# Side-chain swaps in a nanobody against a Microbacterium DUF222 protein

The target was a DUF222 domain-containing protein from Microbacterium.

Target sequence: MTTIDQRCADILAPATELLAATVSAGFNQTGIPSALEAARELRAVLAQGTDGISSDTYLDWHATADDMLESMIRELEQGDPVAARKILTDPRLGLHKLTIACAGMPGW

Starting nanobody, numbered sequentially rather than by an antibody scheme: DVQLVESGGGLVQPGGSLRLSCAASESISRFHFMAWYRQGPGEQRELVAVIISKGQTIYADSVKGRFTISRDNAKNMVYLLMSNLRPEDTAVYYCNRIGDGPWGQGTQVTVSS

A model of the two together, with the target as the first chain:
């Protein structure tokens, strides 16, 4: 079982690196491999499931997060990190709800 | 609802400096990512700078070395210090949380040769 506190702790590093690497790659093309690695790491955390997580905001984000990451990976693999960043920063589907669900927790 | 209000824009000569401010209606320490965007005449809004809660910063290549994003959690403020301004920096500048709308009115920066 995973609490929302533990999930937010586990997801902090890969989510932060994902944003940093994707934004950097959008500004220059040399960061795409780092962004891909961060996206895959975040998918691995999500793959652990949601058993024990009671936050409705987190669960809403989680329900579509893997599809969002898959779309980002496709854009990065096609050499379009600006499109990947736009997916990641989409206010409905991107990281927004995750940052709300984890707001106030250590590191967030 | 978080309200973010931009200010500090103005008319400035090429090579000049401005400091933009973004005032938040609640504690910005809750917001892991904060950013400045800009939108020039007839252009799409573009990301300019990002600051992460631990103080890491990321800049568009077009502004790197000239712009500095910072945050003051005690004052609930995010800043964009712009130096060595160029005509192509002319835009409405917006503060936002990464992936968070709606957008405010922004603050106009005009760099006039």
């Amino acid at each position: 079982m995973t609490t929302i506190d533990q999930r937010c702790a586990d997801i902090l590093a890969p989510a932060t690196e994902l944003l940093a690497a994707t934004v950097s790659a959008g500004f220059n093309q040399t960061g795409i491999p780092s962004a891909l690695e961060a996206a895959r790491e975040l998918r691995a955390v999500l793959a652990q499931g949601t058993d024990g997580i009671s936050s409705d905001t987190y669960l809403d984000w989680h329900a579509t997060a893997d599809d969002m990451l898959e779309s980002m990976i496709r854009e990065l693999e096609q050499g379009d990190p600006v499109a990947a960043r736009k997916i990641l920063t989409d206010p409905r589907l991107g990281l927004h709800k995750l940052t709300i669900a984890c707001a106030g927790m250590p590191g967030w | 609802d978080v309200q973010l209000v931009e200010s500090g824009g103005g008319l400035v000569q090429p090579g000049g400096s401005l400091r933009l401010s973004c005032a938040a209606s609640e504690s910005i320490s809750r917001f892991h990512f904060m950013a400045w965007y800009r939108q020039g005449p007839g252009e799409q809004r573009e990301l300019v700078a990002v600051i992460i809660s631990k103080g890491q910063t990321i800049y568009a290549d077009s502004v790197k070395g000239r712009f500095t994003i910072s945050r003051d959690n005690a004052k609930n403020m995010v800043y964009l210090l712009m130096s060595n301004l160029r005509p192509e920096d002319t835009a409405v500048y917006y503060c936002n949380r990464i992936g968070d709308g709606p957008w405010g009115q922004g603050t106009q920066v005009t760099v006039s040769s």

All structures and binding outcomes described here were computed, not measured.

## Round 1: Ser53→Asn

When Ser53→Asn was introduced, the predicted complex was tighter. In the binder's CDR2, serine had hydrogen-bonded to the backbone of target Gly107, whereas asparagine bonded to the backbone of neighbouring Trp108. The longer amide side chain may have reached this target loop more comfortably. The variant became the parent, the design on which further swaps were made.

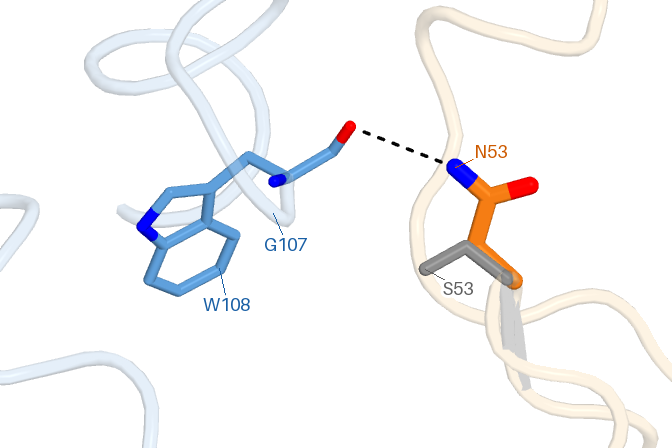
Ser53→Asn beside target Gly107 and Trp108, with the old side chain in gray, the new one in orange and target residues in blue. Only one of the repeated predictions is pictured each time, with dashes for its possible hydrogen bonds; only those that persist from model to model count as bonds in the text.

## Round 2: Ile58→Val

With Ile58→Val in place, the binder was predicted to fall far short of the parent. Ile58 in CDR2 had rested on Ala20, Val23 and Phe27 along a target helix, but the shorter valine reached only Ala20. The binder shifted, separating its His32 and Phe33 from target Thr16 and its Leu47 from target Phe27. In this parent, the extra methyl group apparently helped seat the binder. The swap was dropped.

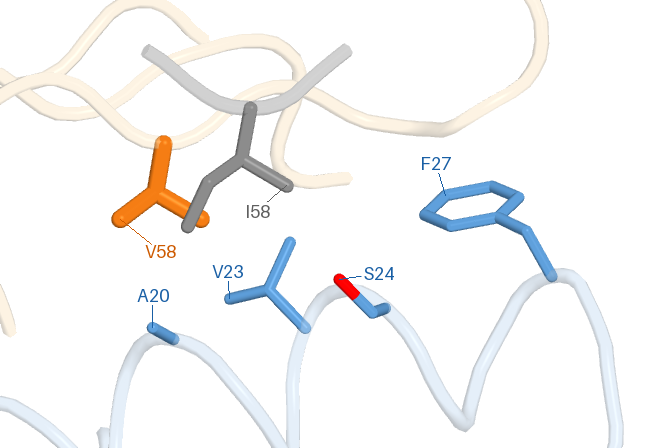
Ile58→Val with target Ala20, Val23, Ser24 and Phe27.

## Round 3: Ser29→Thr, Phe33→Met and Ile58→Asp

With Ser29→Thr, Phe33→Met and Ile58→Asp in place, predicted binding fell sharply, and the parent was kept. The variant could not be placed reliably on the target. In the parent's CDR1, Ser29 had only grazed target Trp108, while Phe33 lay against target Thr16, Leu19, Leu95 and Thr99. Removing that ring and putting a charge at the hydrophobic position 58 were both plausible causes.

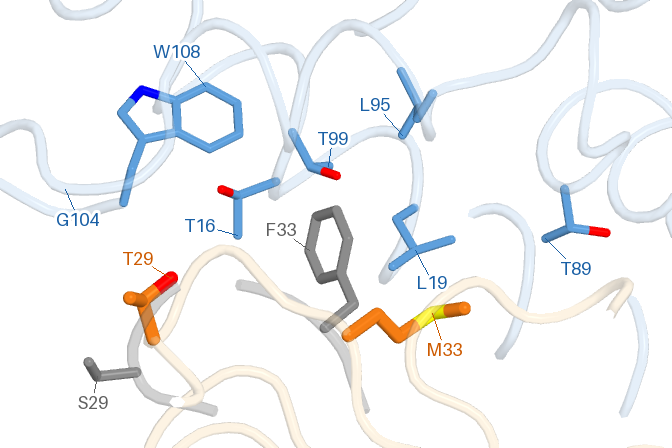
Phe33→Met and Ser29→Thr laid onto the parent's pose, near target Thr16, Leu19, Leu95, Thr99 and Trp108.

## Round 4: Arg30→Gln and Phe33→Pro

The pairing of Arg30→Gln and Phe33→Pro was computed to be unfavorable and was not retained. Gln30 lost the arginine's faint contact with the target, and Pro33 touched only target Leu19. In a shifted pose, binder Phe31 met target Thr16, Thr99 and Trp108, while binder His32 lost its hydrogen bonds. Proline offers less surface than phenylalanine and restricts the backbone, so it may have reshaped CDR1.

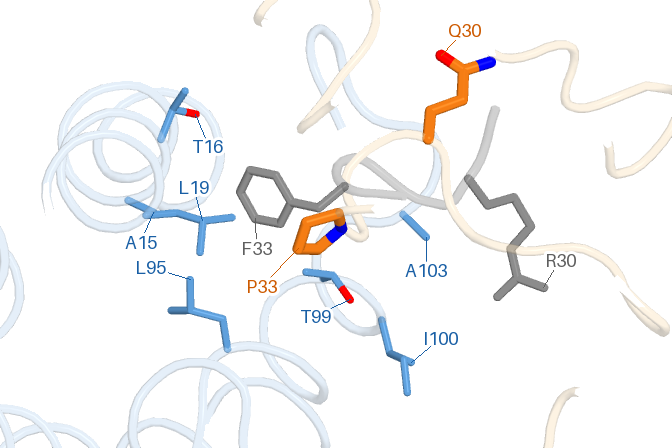
Phe33→Pro and Arg30→Gln near target Thr16, Leu19, Leu95, Thr99 and Ala103.

## Round 5: Ile98→Trp

For Ile98→Trp, the predicted verdict on binding was strongly unfavorable. Ile98 in CDR3 had sat against target Leu19 and Thr89. Tryptophan kept Thr89 but left Leu19 for target Leu95 and Thr99, and binder Phe33 lost target Thr16. The bulky indole probably intruded on the patch that Phe33 already occupied. The parent was unchanged.

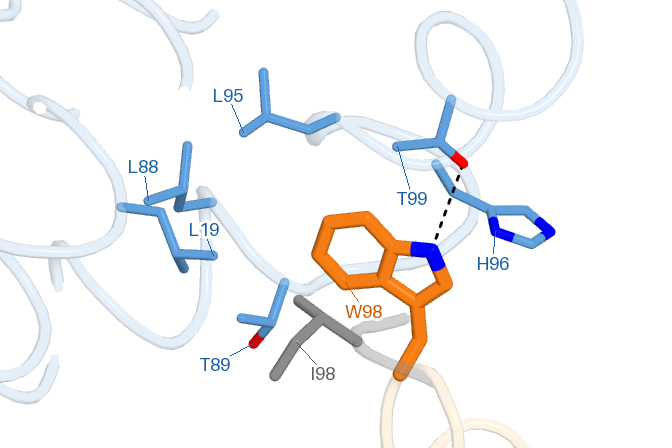
Ile98→Trp among target Leu19, Thr89, Leu95 and Thr99.

## Round 6: Lys54→Arg, Ile98→Leu and Gly99→Ala

When introduced together, Lys54→Arg, Ile98→Leu and Gly99→Ala greatly improved modelled binding. Leu98 kept target Leu19 and Thr89, added Arg85 and formed a backbone hydrogen bond to Thr89. Binder Arg54 made no lasting contact, and Ala99, like the glycine, only brushed target Thr89 and Pro91. Other contacts were traded: binder Ile52 gained target Leu19, for example, while binder His32 lost its bond to target Gly107.

Leucine branches farther from the backbone than isoleucine and may have let CDR3 settle closer, although its effect was not isolated. All three swaps passed into the new parent.

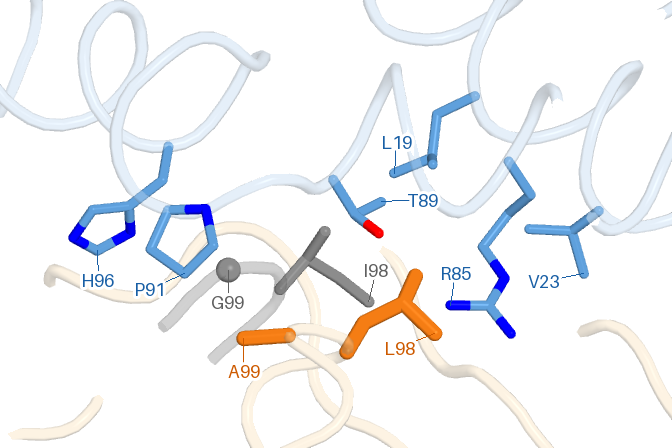
Ile98→Leu and Gly99→Ala with target Leu19, Arg85, Thr89 and Pro91.

## Round 7: His32→Phe, Ile58→Val and Ala99→Gly

When His32→Phe, Ile58→Val and Ala99→Gly were introduced, the modelled complex was weaker. Phe32 added target Leu12, Thr16 and Leu19 to the histidine's partners, Thr99 and Trp108, and Val58 preserved the isoleucine's contacts. However, Gly99 had no steady hold, binder Phe33 lost target Leu95 and Thr99, and binder Asp100 lost the salt bridge it had made with target Arg85 in the parent. These losses may have outweighed the gains, and the set was discarded.

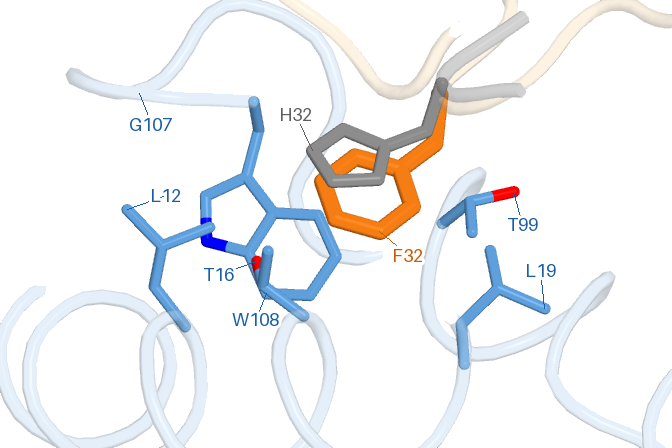
His32→Phe among target Leu12, Thr16, Leu19, Thr99 and Trp108.

## Round 8: Leu98→Trp

Carrying Leu98→Trp, the binder was expected to underperform the parent by a wide margin. Leucine had engaged target Leu19, Arg85 and Thr89, whereas the tryptophan variant gave no trustworthy pose. Together with round 5, this suggested that an indole was too large for the site. Leu98 stayed.

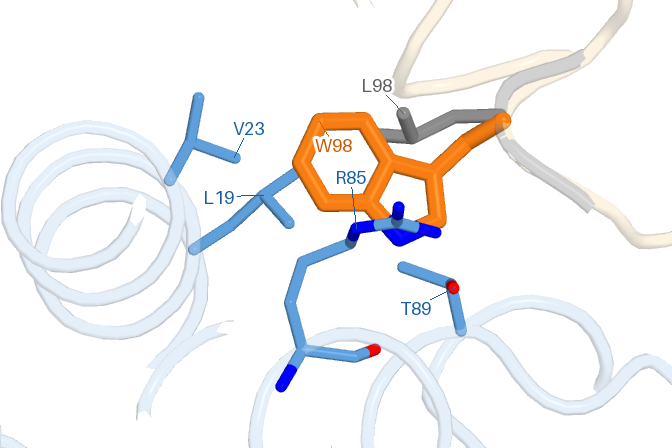
Leu98→Trp laid onto the parent's pose, with target Leu19, Val23, Arg85 and Thr89.

## Round 9: Phe33→Val, Leu98→Asp and Asp100→Val

With Phe33→Val, Leu98→Asp and Asp100→Val in place, computed binding dropped steeply, and none was kept. No dependable pose emerged, leaving only the parent's contacts as a guide. The swaps shrank the side chain covering target Leu19, Leu95 and Thr99, put a carboxylate where leucine had met Leu19, and removed the charge paired with target Arg85. Any of these changes could have contributed.

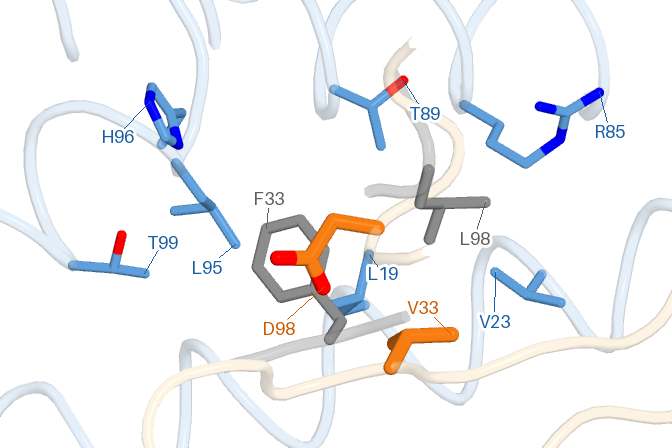
Leu98→Asp and Phe33→Val with target Leu19, Arg85, Thr89, Leu95 and Thr99.

## Round 10: Val50→Phe and Asn53→Leu

The combination of Val50→Phe and Asn53→Leu was predicted to be highly unfavorable. In the parent's CDR2, Val50 had touched target Val23, and Asn53 was by then hydrogen-bonded to target Thr16. The variant's position on the target was uncertain. A phenyl ring may have crowded the helix, and a leucine side chain cannot form hydrogen bonds, but the two effects were not separated. The parent stood.

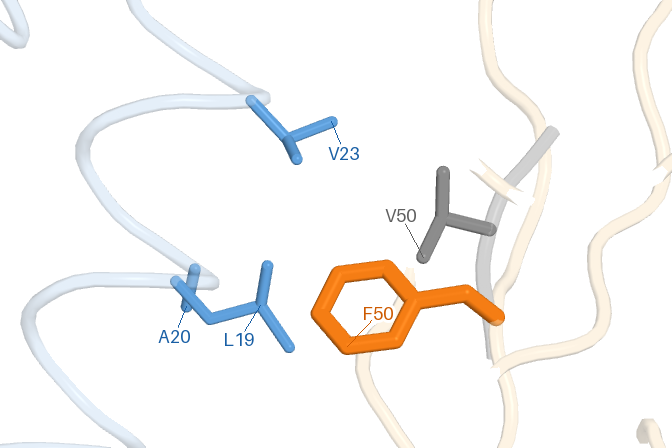
Val50→Phe facing target Leu19, Ala20 and Val23.

## Round 11: His32→Phe and Ala99→Ser

For His32→Phe with Ala99→Ser, the computed verdict was favorable, and both entered the parent. Phe32 retained target Thr99 and Trp108 and added Leu12, a largely nonpolar site suited to a phenyl ring. Ser99 settled against target Pro91, and binder Leu98 gained a backbone hydrogen bond to target Arg85. In exchange, Leu98 lost target Leu19, and binder Phe33 lost target Thr99. Because Phe32 had also appeared in round 7, the outcome seemed to depend on its accompanying swaps.

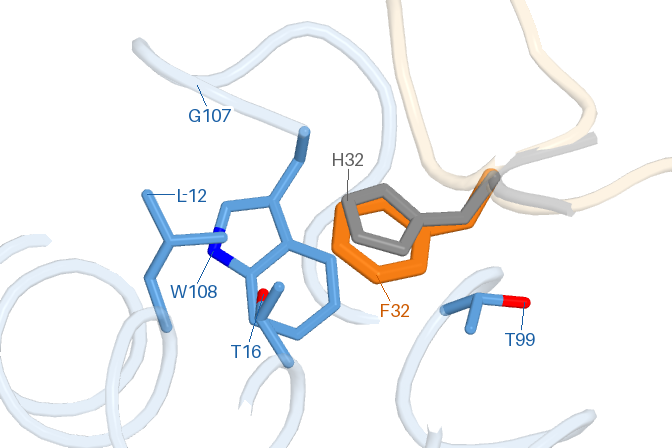
His32→Phe with target Leu12, Thr16, Thr99 and Trp108.

## Round 12: Phe32→Gln, Tyr59→Asn and Arg97→Asn

When Phe32→Gln, Tyr59→Asn and Arg97→Asn were introduced, the predicted complex was much weaker. Gln32 still met target Thr99 and Trp108 but no longer Leu12. Binder position 59 skimmed target Phe27 as before, and Asn97 gained packing and a backbone hydrogen bond with target His96. Losing the ring at 32 may have mattered, as may losing Tyr59 or Arg97, but the modest contact changes did not explain so large a drop. The swaps were set aside.

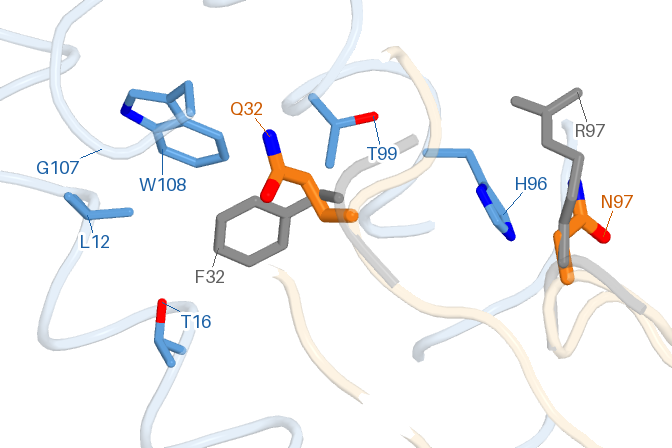
Phe32→Gln and Arg97→Asn with target Leu12, His96, Thr99 and Trp108.

## Round 13: Phe33→Ile, Gln56→Val and Asp100→Gln

With Phe33→Ile, Gln56→Val and Asp100→Gln in place, the binder was predicted to trail the parent, which was retained. Ile33 held target Leu19 but not Thr89 or Leu95, and binder position 56 remained peripheral. Neutral Gln100 could not replace the salt bridge to target Arg85. Binder Leu98 also let go of Arg85, and Ser99 left target Pro91. Reduced coverage by CDR1 and a loosened CDR3 probably shared the blame.

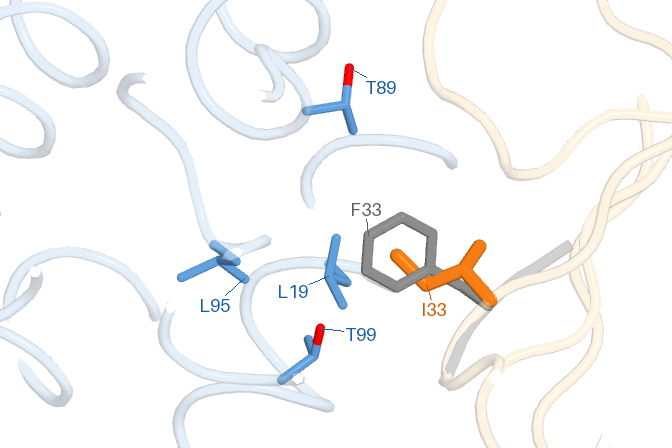
Phe33→Ile with target Leu19, Thr89, Leu95 and Thr99.

## Round 14: Gln56→Thr and Gly101→Asp

Gln56→Thr together with Gly101→Asp was unfavorable for modelled binding and was not carried forward. Thr56 grazed target Thr16 and Ala20 as glutamine had, and binder position 101 made no stable contact in either form. Nevertheless, CDR3 lost its backbone hydrogen bond and salt bridge to target Arg85, along with its packing against Pro91. Replacing the flexible glycine may have altered the loop's shape.

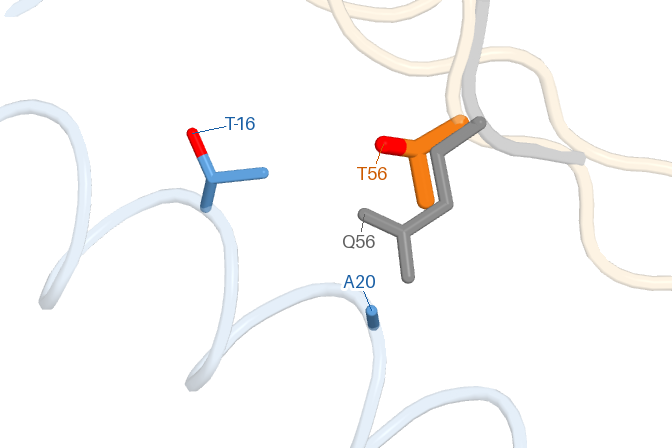
Gln56→Thr near target Thr16 and Ala20.

## Round 15: Gly55→Asp and Ile58→Val

For Gly55→Asp with Ile58→Val, the predicted verdict was about neutral, and the parent remained. Binder position 55 did not engage the target before or after, and Val58 matched isoleucine in reaching target Ala20, Val23, Ser24 and Phe27. The contrast with round 2 suggested that valine could suffice when the rest of the interface held it against the helix.

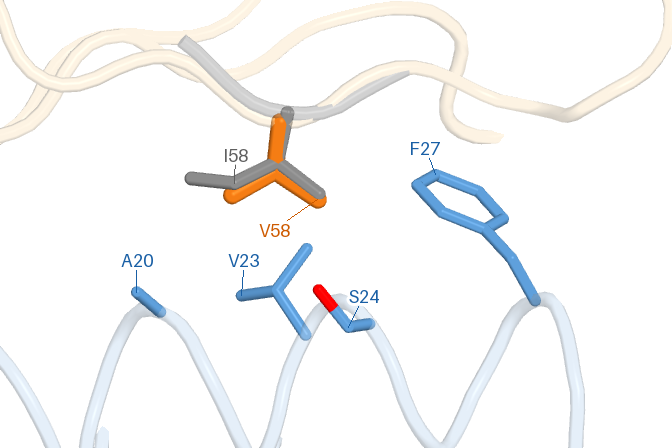
Ile58→Val beside target Ala20, Val23, Ser24 and Phe27.

## Round 16: Gln56→Thr and Ile58→Val

When introduced into this binder, Gln56→Thr and Ile58→Val had essentially no effect on computed binding, and neither was adopted. Val58 again preserved the helix contacts, while Thr56 made firmer contact with target Thr16 to no evident benefit. Tolerance of Thr56 here pointed to Gly101→Asp as the likelier cause of the decline in round 14.

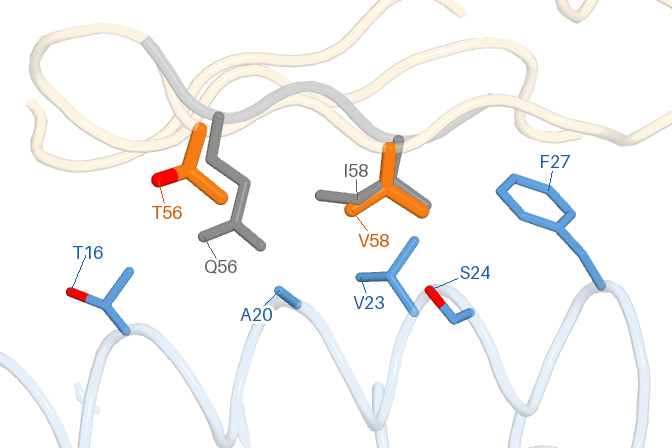
Ile58→Val and Gln56→Thr with target Thr16, Ala20, Val23, Ser24 and Phe27.

## Round 17: Phe32→Ala, Arg97→Tyr and Asp100→Thr

With Phe32→Ala, Arg97→Tyr and Asp100→Thr in place, predicted binding fell far below that of the parent. Ala32 could not reach target Leu12, and Thr100 gave up the salt bridge to target Arg85 and the contact with Lys86. Tyr97 leaned on target His96. The pose shifted, and although new contacts formed, binder Val50, Ile52 and Ile58 lost target Val23, Ala20 and Ser24, respectively. Removing both the ring and the acid may have unseated the binder. The swaps were rejected.

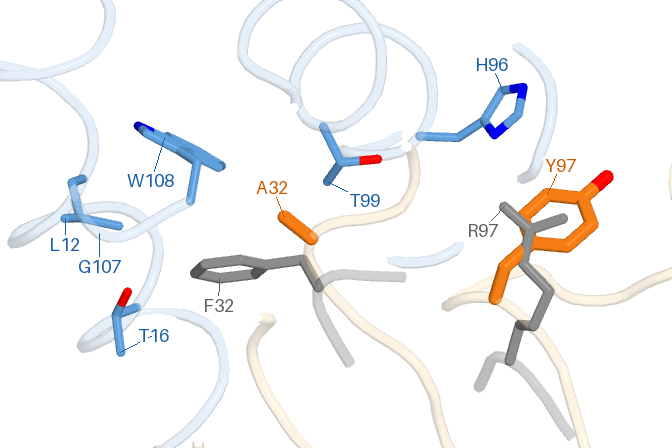
Phe32→Ala and Arg97→Tyr with target Leu12, His96, Thr99 and Trp108.

## His32→Phe, Ser53→Asn, Lys54→Arg, Ile98→Leu and Gly99→Ser combined

The best design overall arose in round 11. Its interface was modelled with confidence, and it was predicted to bind far better than the starting nanobody.

Final sequence: DVQLVESGGGLVQPGGSLRLSCAASESISRFFFMAWYRQGPGEQRELVAVIINRGQTIYADSVKGRFTISRDNAKNMVYLLMSNLRPEDTAVYYCNRLSDGPWGQGTQVTVSS

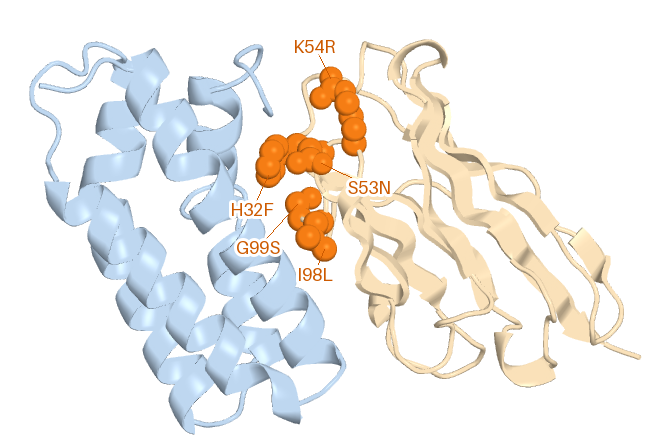
The whole final complex, with the target in pale blue, the binder in pale orange and side chains that differ from the start as orange spheres.

The predictions favored a broad hydrophobic face with a polar anchor in CDR3. In CDR1, this meant aromatic rings, with Phe32 against target Leu12, Thr99 and Trp108, and Phe33 against target Leu19, Thr89 and Leu95. The binder's aliphatic Leu47, Val50, Ile52, Ile58 and Ala60 covered the target helix from Thr16 to Phe27, with isoleucine the safer choice at 58. Asparagine was preferred to serine at binder position 53, although its hydrogen bonding varied. In CDR3, the favored arrangement placed Leu98 on target Arg85 and Thr89, a small Ser99 on target Pro91, and an acidic Asp100 opposite Arg85.

The clearest thing to avoid was tryptophan at binder position 98. On the less direct evidence of combined swaps, the predictions also disfavored non-aromatic residues at 32 or 33, charge at 58 or 98, bulk at 50, loss of the acid at 100, and aspartate in place of Gly101.